Side-chain substitutions in a minibinder against a single-stranded DNA-binding protein

The target is a single-stranded DNA-binding protein from Megasphaera.

Target sequence: MNQIIVSGNLGDDPRTAVTATGRAVARFSLCSKMKYTDANGEQKEIPEWHRCIAWGKIADDVSMFLSKGDYIMALGREQSRSYTDKNNIKRSITEINVQSIWMTLMYFREKSQKSAQTPQNYKDIGQEVHEEEIPF

Starting binder sequence: GEEEEKEIQAAFLSLMERHGLNKLKESFIKLMESGEPSAEELAKFLNKAPRVLGEKAQGKEEFSDEDIEVIKKSLDYLYDLLRKAQ

Folding the sequences together gives this model.
């Protein structure tokens, strides 16, 4: 079983879309800090970026509640997919297919939710994406 | 019910002890001492717990699938308590 827990801050606002069949999808990055001890015995931190994808209700929650800089914990499955770039070079990307998220303070997010209830905000996150462009 | 809640709490305490998360464990014990933690107390704990657990998961010690289920159930339970306390 390929389950992983990651936590970190969103690098940018989530990118969201709706597929031709009406399925919600959201993509975002999480910046985690990986701690290590250097040769001098000092503790150091380096950033580690995780590409995350969410579907359905989780994608809706991501779209509605999360913004750049927000801190969350996510549980998901690590998945790899291949694609051919514009230069005809085969590339591989590793993503976390998110199954659950836990936001830091749900009840403080109410103010952000009120600002997101306009139809224009909803349309900006509802762009159509073909499912063949998201192979996993 | 009350029996399921006690089982969740006991499993979470055991997980934190097994993984050396002593500060988080003591905070959880203090949180649950009253029997009815306030929304403010729950929010304070839940502001830190996902960060602590997430950092532990990334520090080369892997949580088992059973540990992950305990974490999921425990956080879901505590967030539900927070939602009800508001």
């Amino acid at each position: 079983m390929n389950q992983i827990i990651v936590s970190g801050n969103l690098g940018d606002d989530p990118r969201t879309a709706v597929t031709a069949t009406g399925r919600a999808v959201a993509r975002f990055s999480l910046c985690s800090k990986m701690k290590y001890t250097d040769a001098n015995g000092e503790q150091k931190e380096i950033p580690e970026w995780h590409r995350c994808i969410a579907w359905g209700k989780i994608a809706d929650d991501v779209s509605m509640f999360l913004s750049k800089g927000d801190y969350i914990m996510a549980l998901g499955r690590e998945q790899s997919r291949s694609y051919t770039d514009k230069n005809n070079i085969k590339r591989s990307i590793t993503e976390i297919n998110v199954q659950s998220i836990w936001m830091t303070l749900m009840y403080f997010r109410e103010k952000s939710q009120k600002s997101a209830q306009t139809p224009q905000n909803y349309k900006d996150i509802g762009q159509e994406v073909h499912e063949e462009e998201i192979p996993f | 019910g009350e029996e399921e809640e006690k089982e969740i709490q006991a499993a979470f305490l055991s997980l934190m002890e097994r993984h050396g998360l002593n500060k988080l464990k003591e905070s959880f014990i203090k949180l649950m001492e009253s029997g009815e933690p306030s929304a403010e107390e729950l929010a304070k704990f839940l502001n830190k717990a996902p960060r602590v657990l997430g950092e532990k998961a990334q520090g080369k010690e892997e949580f088992s699938d059973e540990d992950i289920e305990v974490i999921k159930k425990s956080l879901d339970y505590l967030y539900d308590l927070l939602r009800k306390a508001q």

Every structure and outcome here is computed, and none has been confirmed by experiment.

The first design, p.Gly54Ser/p.Phe63Tyr, is a poorer predicted binder than the starting sequence. Gly54 in the binder's helix 3 and Phe63 in the following loop originally just graze target Ile5. Both substitutions add a hydroxyl near this nonpolar residue, but the variant cannot be placed reliably, so the cause is unclear.

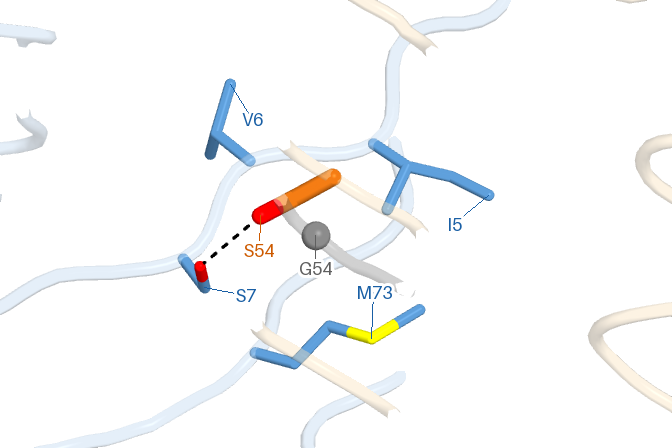
The site of p.Gly54Ser with target Ile5, Val6, Ser7 and Met73, showing the old side chain in gray, the new in orange and the target in blue. Each close-up shows one of several predicted models, with close polar atoms joined by dashes; the text counts only contacts that most of the models share.

With p.Pro50Met/p.Leu75Phe, the design is a far better predicted binder and becomes the current lead. Pro50 in helix 3 rests only against target Met73. In a shifted pose, Met50 also reaches target Tyr71 and Trp102 through Thr104, and its backbone hydrogen-bonds to target Ser7. Methionine offers nonpolar reach and the backbone NH that proline lacks. In helix 4, Phe75 keeps leucine's partners, target Met73 and Trp102, with a broader face. Either substitution may contribute.

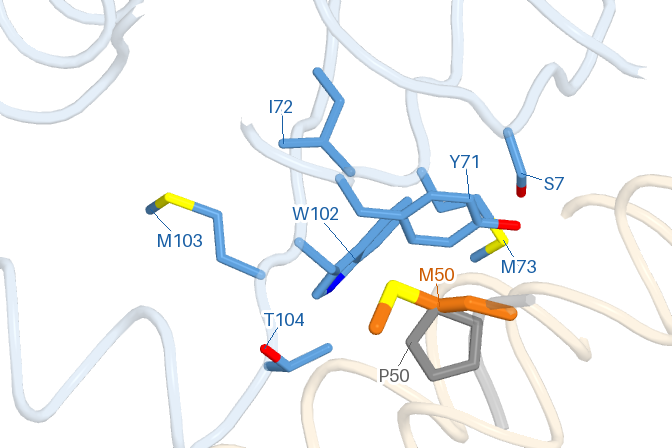
The p.Pro50Met substitution with target Ser7, Tyr71, Met73 and Trp102.

The design p.Gly54Ser/p.Tyr79Met is about as good a predicted binder as the current lead, which stays. Ser54 adds contact with target Val6 and a hydrogen bond to target Ser7. In helix 4, Met79 extends to target Thr104 and Tyr107 but gives up tyrosine's hydrogen bond to the target Met103 backbone. Gains and losses may cancel.

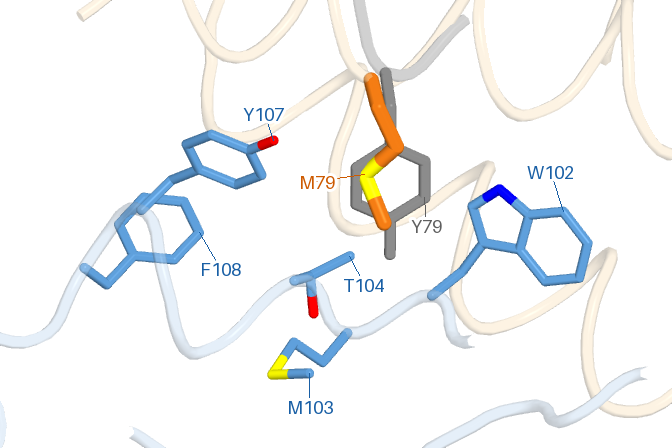
The p.Tyr79Met substitution with target Trp102, Met103, Thr104 and Tyr107.

Making p.Ala39Val/p.Ala43Phe in helix 3 yields a poorer predicted binder. Position 39 stays clear of the target, while Phe43 lies against target Thr104 and Leu105, where alanine made only a glancing contact. The added contact does not explain the decline.

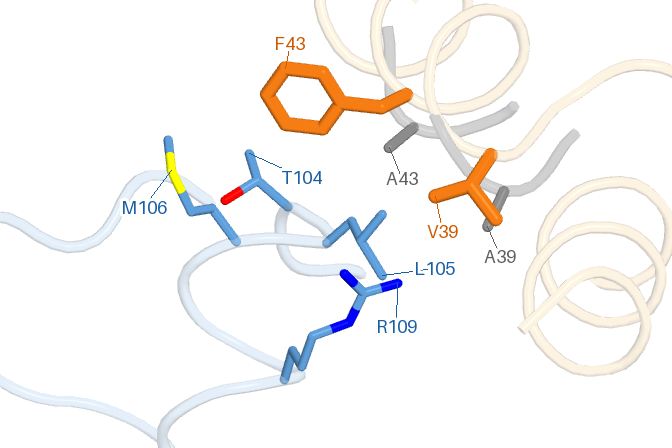
The sites of p.Ala39Val/p.Ala43Phe with target Thr104, Leu105 and Met106.

A far poorer predicted binder results from p.Ala39Val/p.Lys72Glu. Val39 merely brushes target Leu105. Lys72 in helix 4 spans target Leu75 and Trp102, whereas Glu72 keeps only the tryptophan, and the pose shifts. Glutamate's shorter hydrocarbon stem and reversed charge may both suit this nonpolar patch less well.

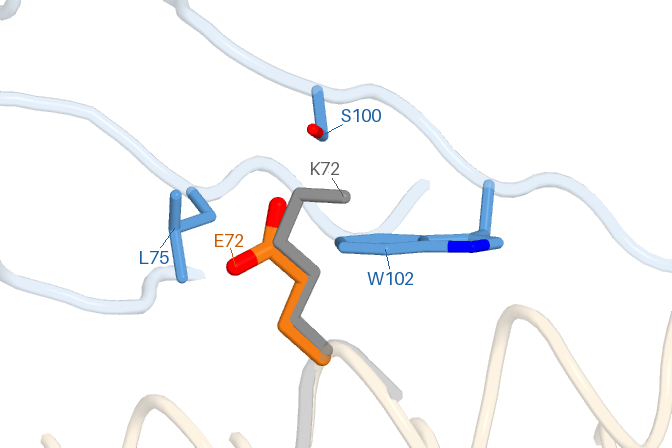
The p.Lys72Glu substitution with target Leu75, Ser100 and Trp102.

The helix 4 pair p.Ile68Gln/p.Tyr79His makes a far poorer predicted binder. Ile68 covers target Gln3, Ile5 and Leu75; Gln68 hydrogen-bonds to the Gln3 backbone but leaves that leucine. Since His79 preserves tyrosine's contacts, placing a polar amide among the nonpolar strand residues is the likelier cost.

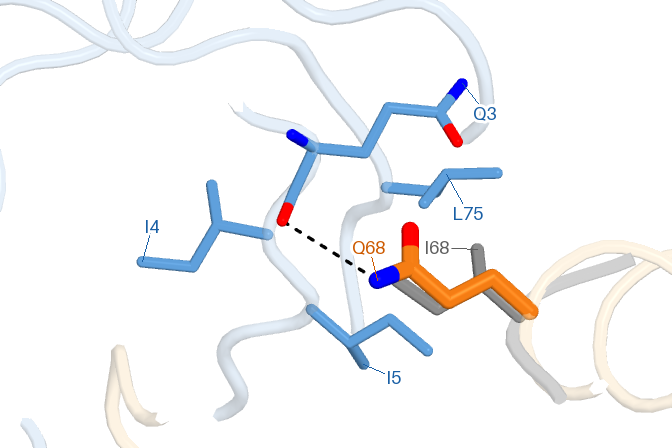
The p.Ile68Gln substitution with target Gln3, Ile5 and Leu75.

With p.Met50Gln/p.Gln58Lys, the design is a far poorer predicted binder. Gln50 retains the backbone bond and target Met73 but loses target Tyr71 and Trp102 through Thr104, suggesting that similar length cannot replace nonpolar character. In helix 3, Lys58 meets target Met34, where glutamine only skirted a polar patch around target Ser32 and His50.

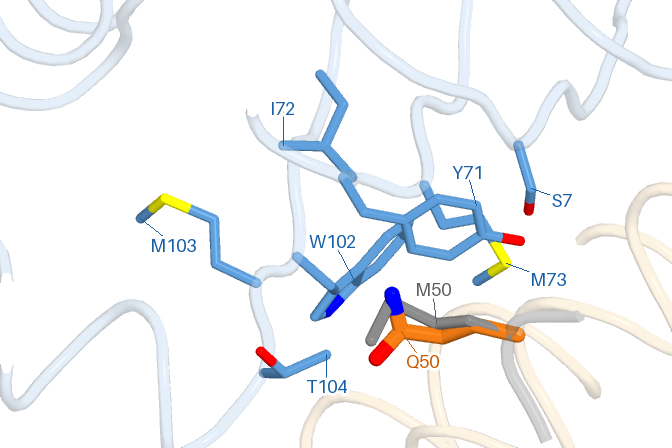
The p.Met50Gln substitution with target Ser7, Tyr71, Met73 and Trp102.

In helix 4, p.Glu69Asp/p.Asp76Leu gives a far poorer predicted binder. Glu69 scarcely reaches target Gln3, but Asp76 hydrogen-bonds to target Trp102, which a leucine side chain cannot do. That loss is a plausible cause, although no dependable pose emerges to check it.

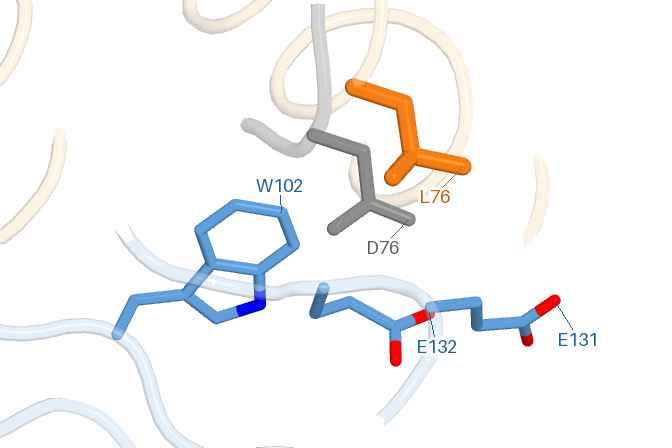
The p.Asp76Leu site with target Trp102, Glu131 and Glu132.

The design p.Lys72Met/p.Tyr79Met is a poorer predicted binder. Met72 keeps lysine's contacts with target Leu75 and Trp102 without its charge. Met79 moves to target Thr104, giving up tyrosine's hold on target Trp102 and Met103. Either difference could matter.

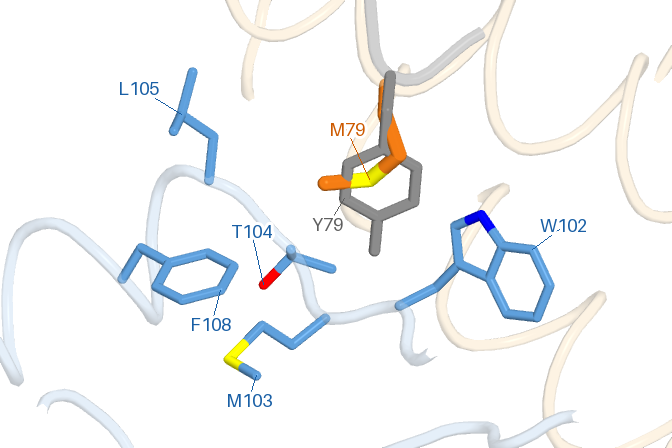
The p.Tyr79Met substitution with target Trp102, Met103 and Thr104.

Combining p.Lys60Gly/p.Tyr79Met produces a better predicted binder, which becomes the current lead. Loop position 60 has no lasting target contact before or after. Met79 trades tyrosine's partners for target Tyr107, while binder Ala43 and Leu82 settle against target Thr104. Glycine may let the loop adjust, but the contacts do not establish why this pairing helps.

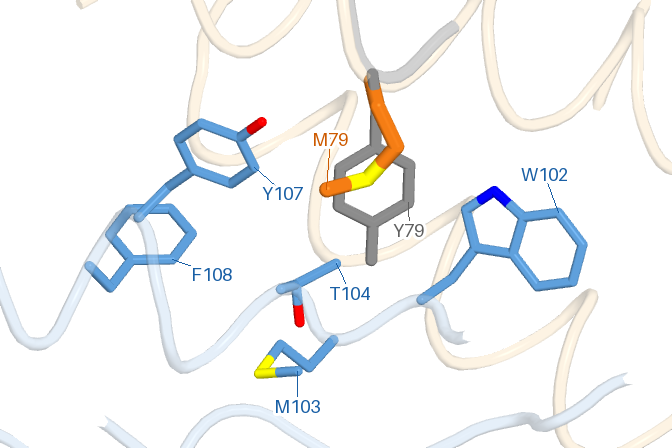
The p.Tyr79Met substitution with target Trp102, Thr104 and Tyr107.

Adding p.Gly1Ser/p.Gly54Ser gives a poorer predicted binder. The binder's first residue remains away from the target. Ser54 gains contact with target Val6 and a hydrogen bond to the target Ser7 backbone, but binder Gln58 loses its bond to target Glu48, perhaps offsetting the gain.

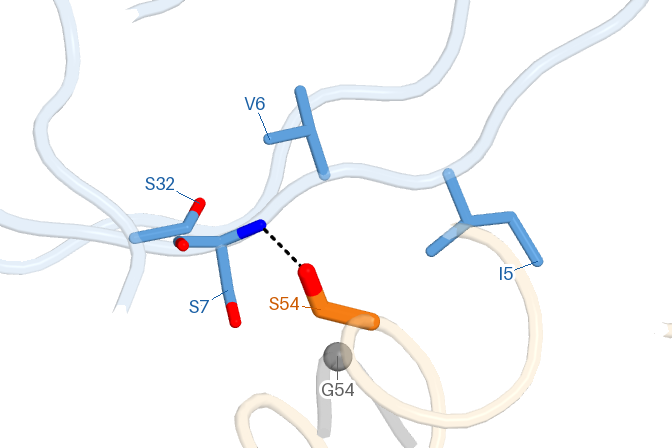
The p.Gly54Ser substitution with target Ile5, Val6 and Ser7.

A far poorer predicted binder comes from p.Met50Lys/p.Asp65Gln, and its placement is uncertain. Lysine would bring a charge to the spot where Met50 lies among target Tyr71, Met73 and Trp102, a probable mismatch. The replacement of helix 4 Asp65, which touches target Met1, may also contribute.

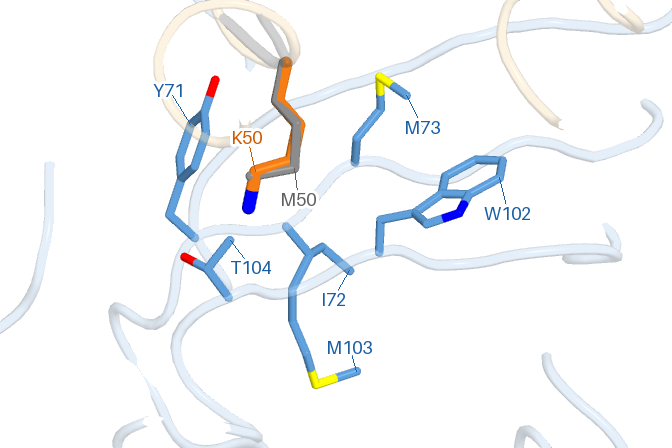
The p.Met50Lys variant laid onto the earlier pose, with target Tyr71, Met73 and Trp102.

With p.Asn47Gln/p.Arg83Ala, the design is a poorer predicted binder. Asn47 in helix 3 hydrogen-bonds to target Thr104; the longer glutamine touches it without bonding. In helix 4, Ala83 loses arginine's contact with target Tyr107. Binder Ala43 and Leu82 also leave Thr104, suggesting that this edge of the interface loosens.

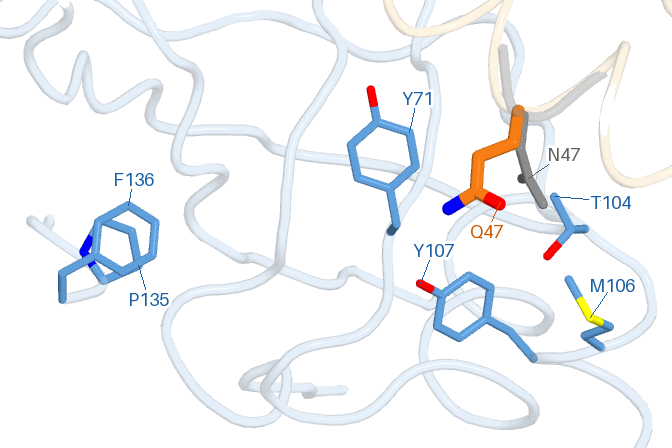
The p.Asn47Gln substitution with target Tyr71, Thr104 and Tyr107.

The pair p.Gln58Asp/p.Lys72Val yields a poorer predicted binder. Asp58 hydrogen-bonds to target Ser32 in place of glutamine's partner Glu48, whose negative charge may repel it. Val72 keeps target Trp102 but appears too short to reach target Leu75 as lysine does.

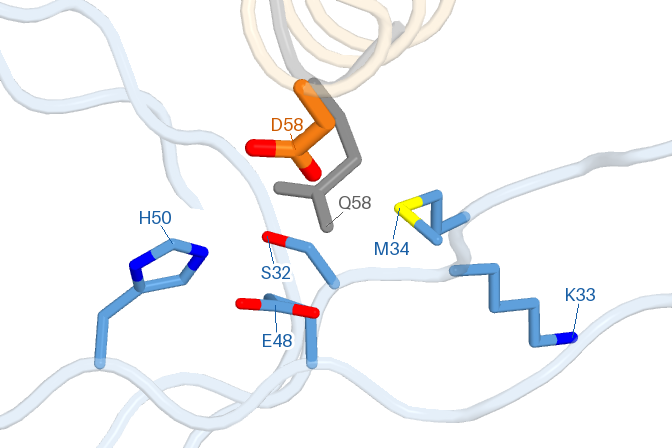
The p.Gln58Asp substitution with target Ser32, Glu48 and His50.

In helix 3, p.Gly54Ser/p.Ala57Ser makes a better predicted binder and is carried forward as the current lead. Ser54 turns glycine's faint contact into a hydrogen bond to the target Ser7 backbone. Ser57 keeps alanine's contact with target Ile5 and also bonds to its backbone. Small hydroxyl side chains seem suited to this strand's exposed backbone. Ser54 brings no improvement in earlier pairings, so the benefit may come from Ser57 or from both together.

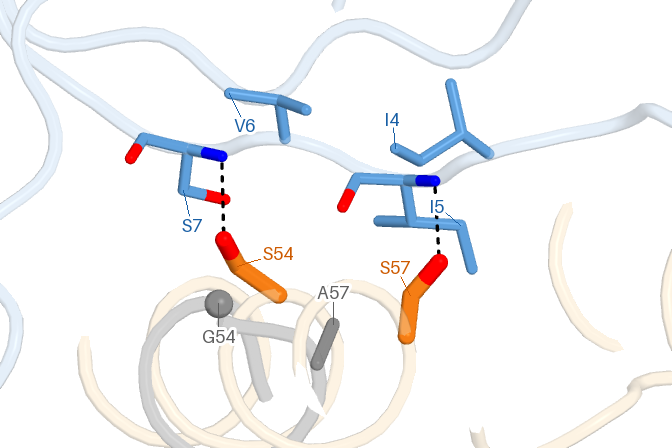
The p.Gly54Ser/p.Ala57Ser substitutions with target Ile5, Val6 and Ser7.

The design p.Lys72Arg/p.Phe75Met is a comparable predicted binder, and the current lead stays. Arg72 keeps target Trp102 and exchanges contact with target Leu75 for a hydrogen bond to target Ser100. Met75 retains phenylalanine's partners, target Met73 and Trp102. A long cation and a large nonpolar residue thus seem acceptable together.

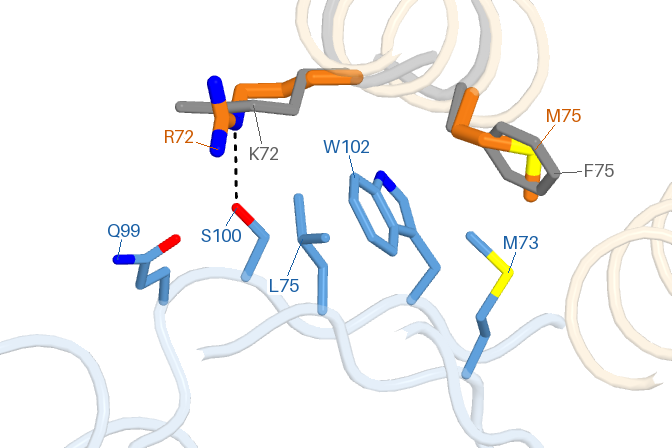
The p.Lys72Arg/p.Phe75Met substitutions with target Met73, Leu75, Ser100 and Trp102.

A poorer predicted binder follows from p.Phe75Leu/p.Asp76Ala. Binder Leu75 meets the same target residues as phenylalanine with less surface. Ala76 touches target Trp102 but cannot replace aspartate's hydrogen bond, which probably involves the indole NH.

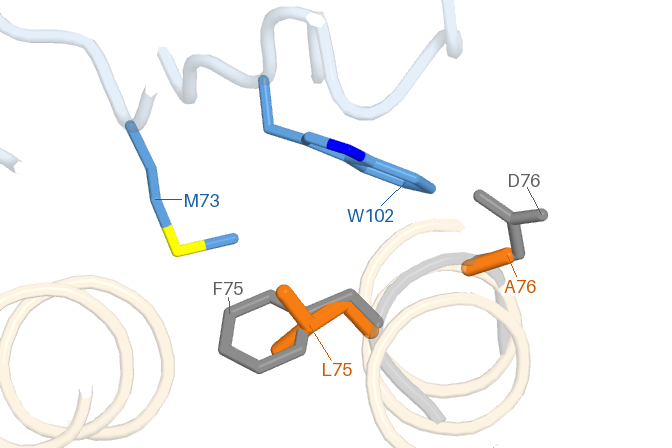
The p.Phe75Leu/p.Asp76Ala substitutions with target Met73 and Trp102, the old binder laid onto the new pose.

Shortening side chains with p.Met50Ala/p.Gln58Asn gives a far poorer predicted binder. Ala50 keeps the backbone bond and target Met73 but loses target Tyr71 and Ile72, so the backbone NH alone may be insufficient. In the current lead, Gln58 touches target Val6 and Met34 and hydrogen-bonds to target Ser32 and His50; Asn58 exchanges all this for a bond to target Glu48.

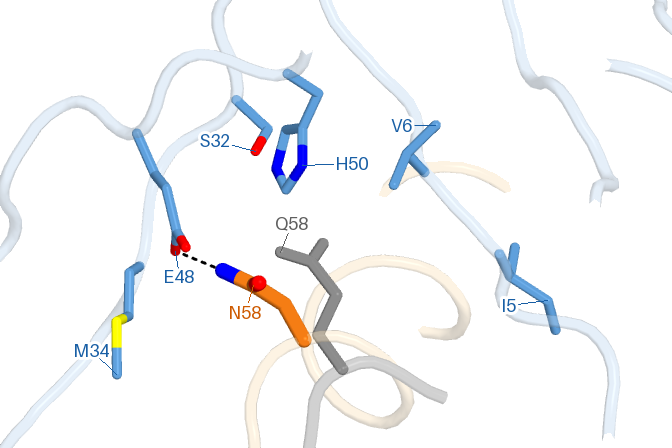
The p.Gln58Asn substitution with target Val6, Ser32, Met34, Glu48 and His50.

With p.Ile71Met/p.Asp76Phe in helix 4, the design is a far poorer predicted binder. Met71 sits more firmly against target Ile5 than isoleucine does, but Phe76 forfeits the hydrogen bond to target Trp102 and hardly meets its ring. As with leucine and alanine here, the missing bond is a likely cost.

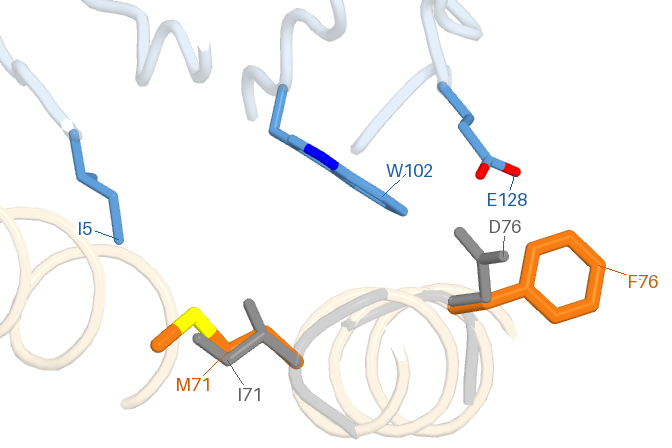
The p.Ile71Met/p.Asp76Phe substitutions with target Ile5 and Trp102, the old binder laid onto the new pose.

The best design overall carries p.Pro50Met/p.Gly54Ser/p.Ala57Ser/p.Lys60Gly/p.Leu75Phe/p.Tyr79Met. It is a far better predicted binder than the start, with a confidently modelled interface.

Final binder sequence: GEEEEKEIQAAFLSLMERHGLNKLKESFIKLMESGEPSAEELAKFLNKAMRVLSEKSQGGEEFSDEDIEVIKKSFDYLMDLLRKAQ

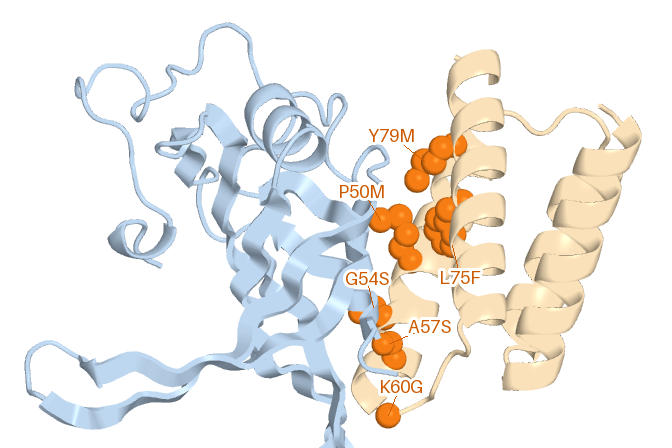
The whole final complex, with the target in pale blue, the binder in pale orange and the substituted side chains as orange spheres.

Because substitutions come in pairs, preferences at single positions remain inferences. The predictions favor nonpolar cover for the target's strands: methionine at binder position 50 against target Tyr71 and Met73, isoleucine at 68 against target Leu75, and phenylalanine or perhaps methionine at 75 against target Met73 and Trp102. Beside that tryptophan, they favor a long, positively charged residue at binder position 72 and a hydrogen-bonding aspartate at 76. Methionine at 79 is favored only in some company, here Gly60.

For polar contacts, the predictions favor binder Ser54 and Ser57 together along the backbone of target Ile5 to Ser7, binder Gln58 reaching target Ser32 and His50, and binder Asn47 bonding to target Thr104. They disfavor polar or very small residues at binder position 50, a polar residue at 68, shorter side chains at 58 and 72, and nonpolar residues at 76.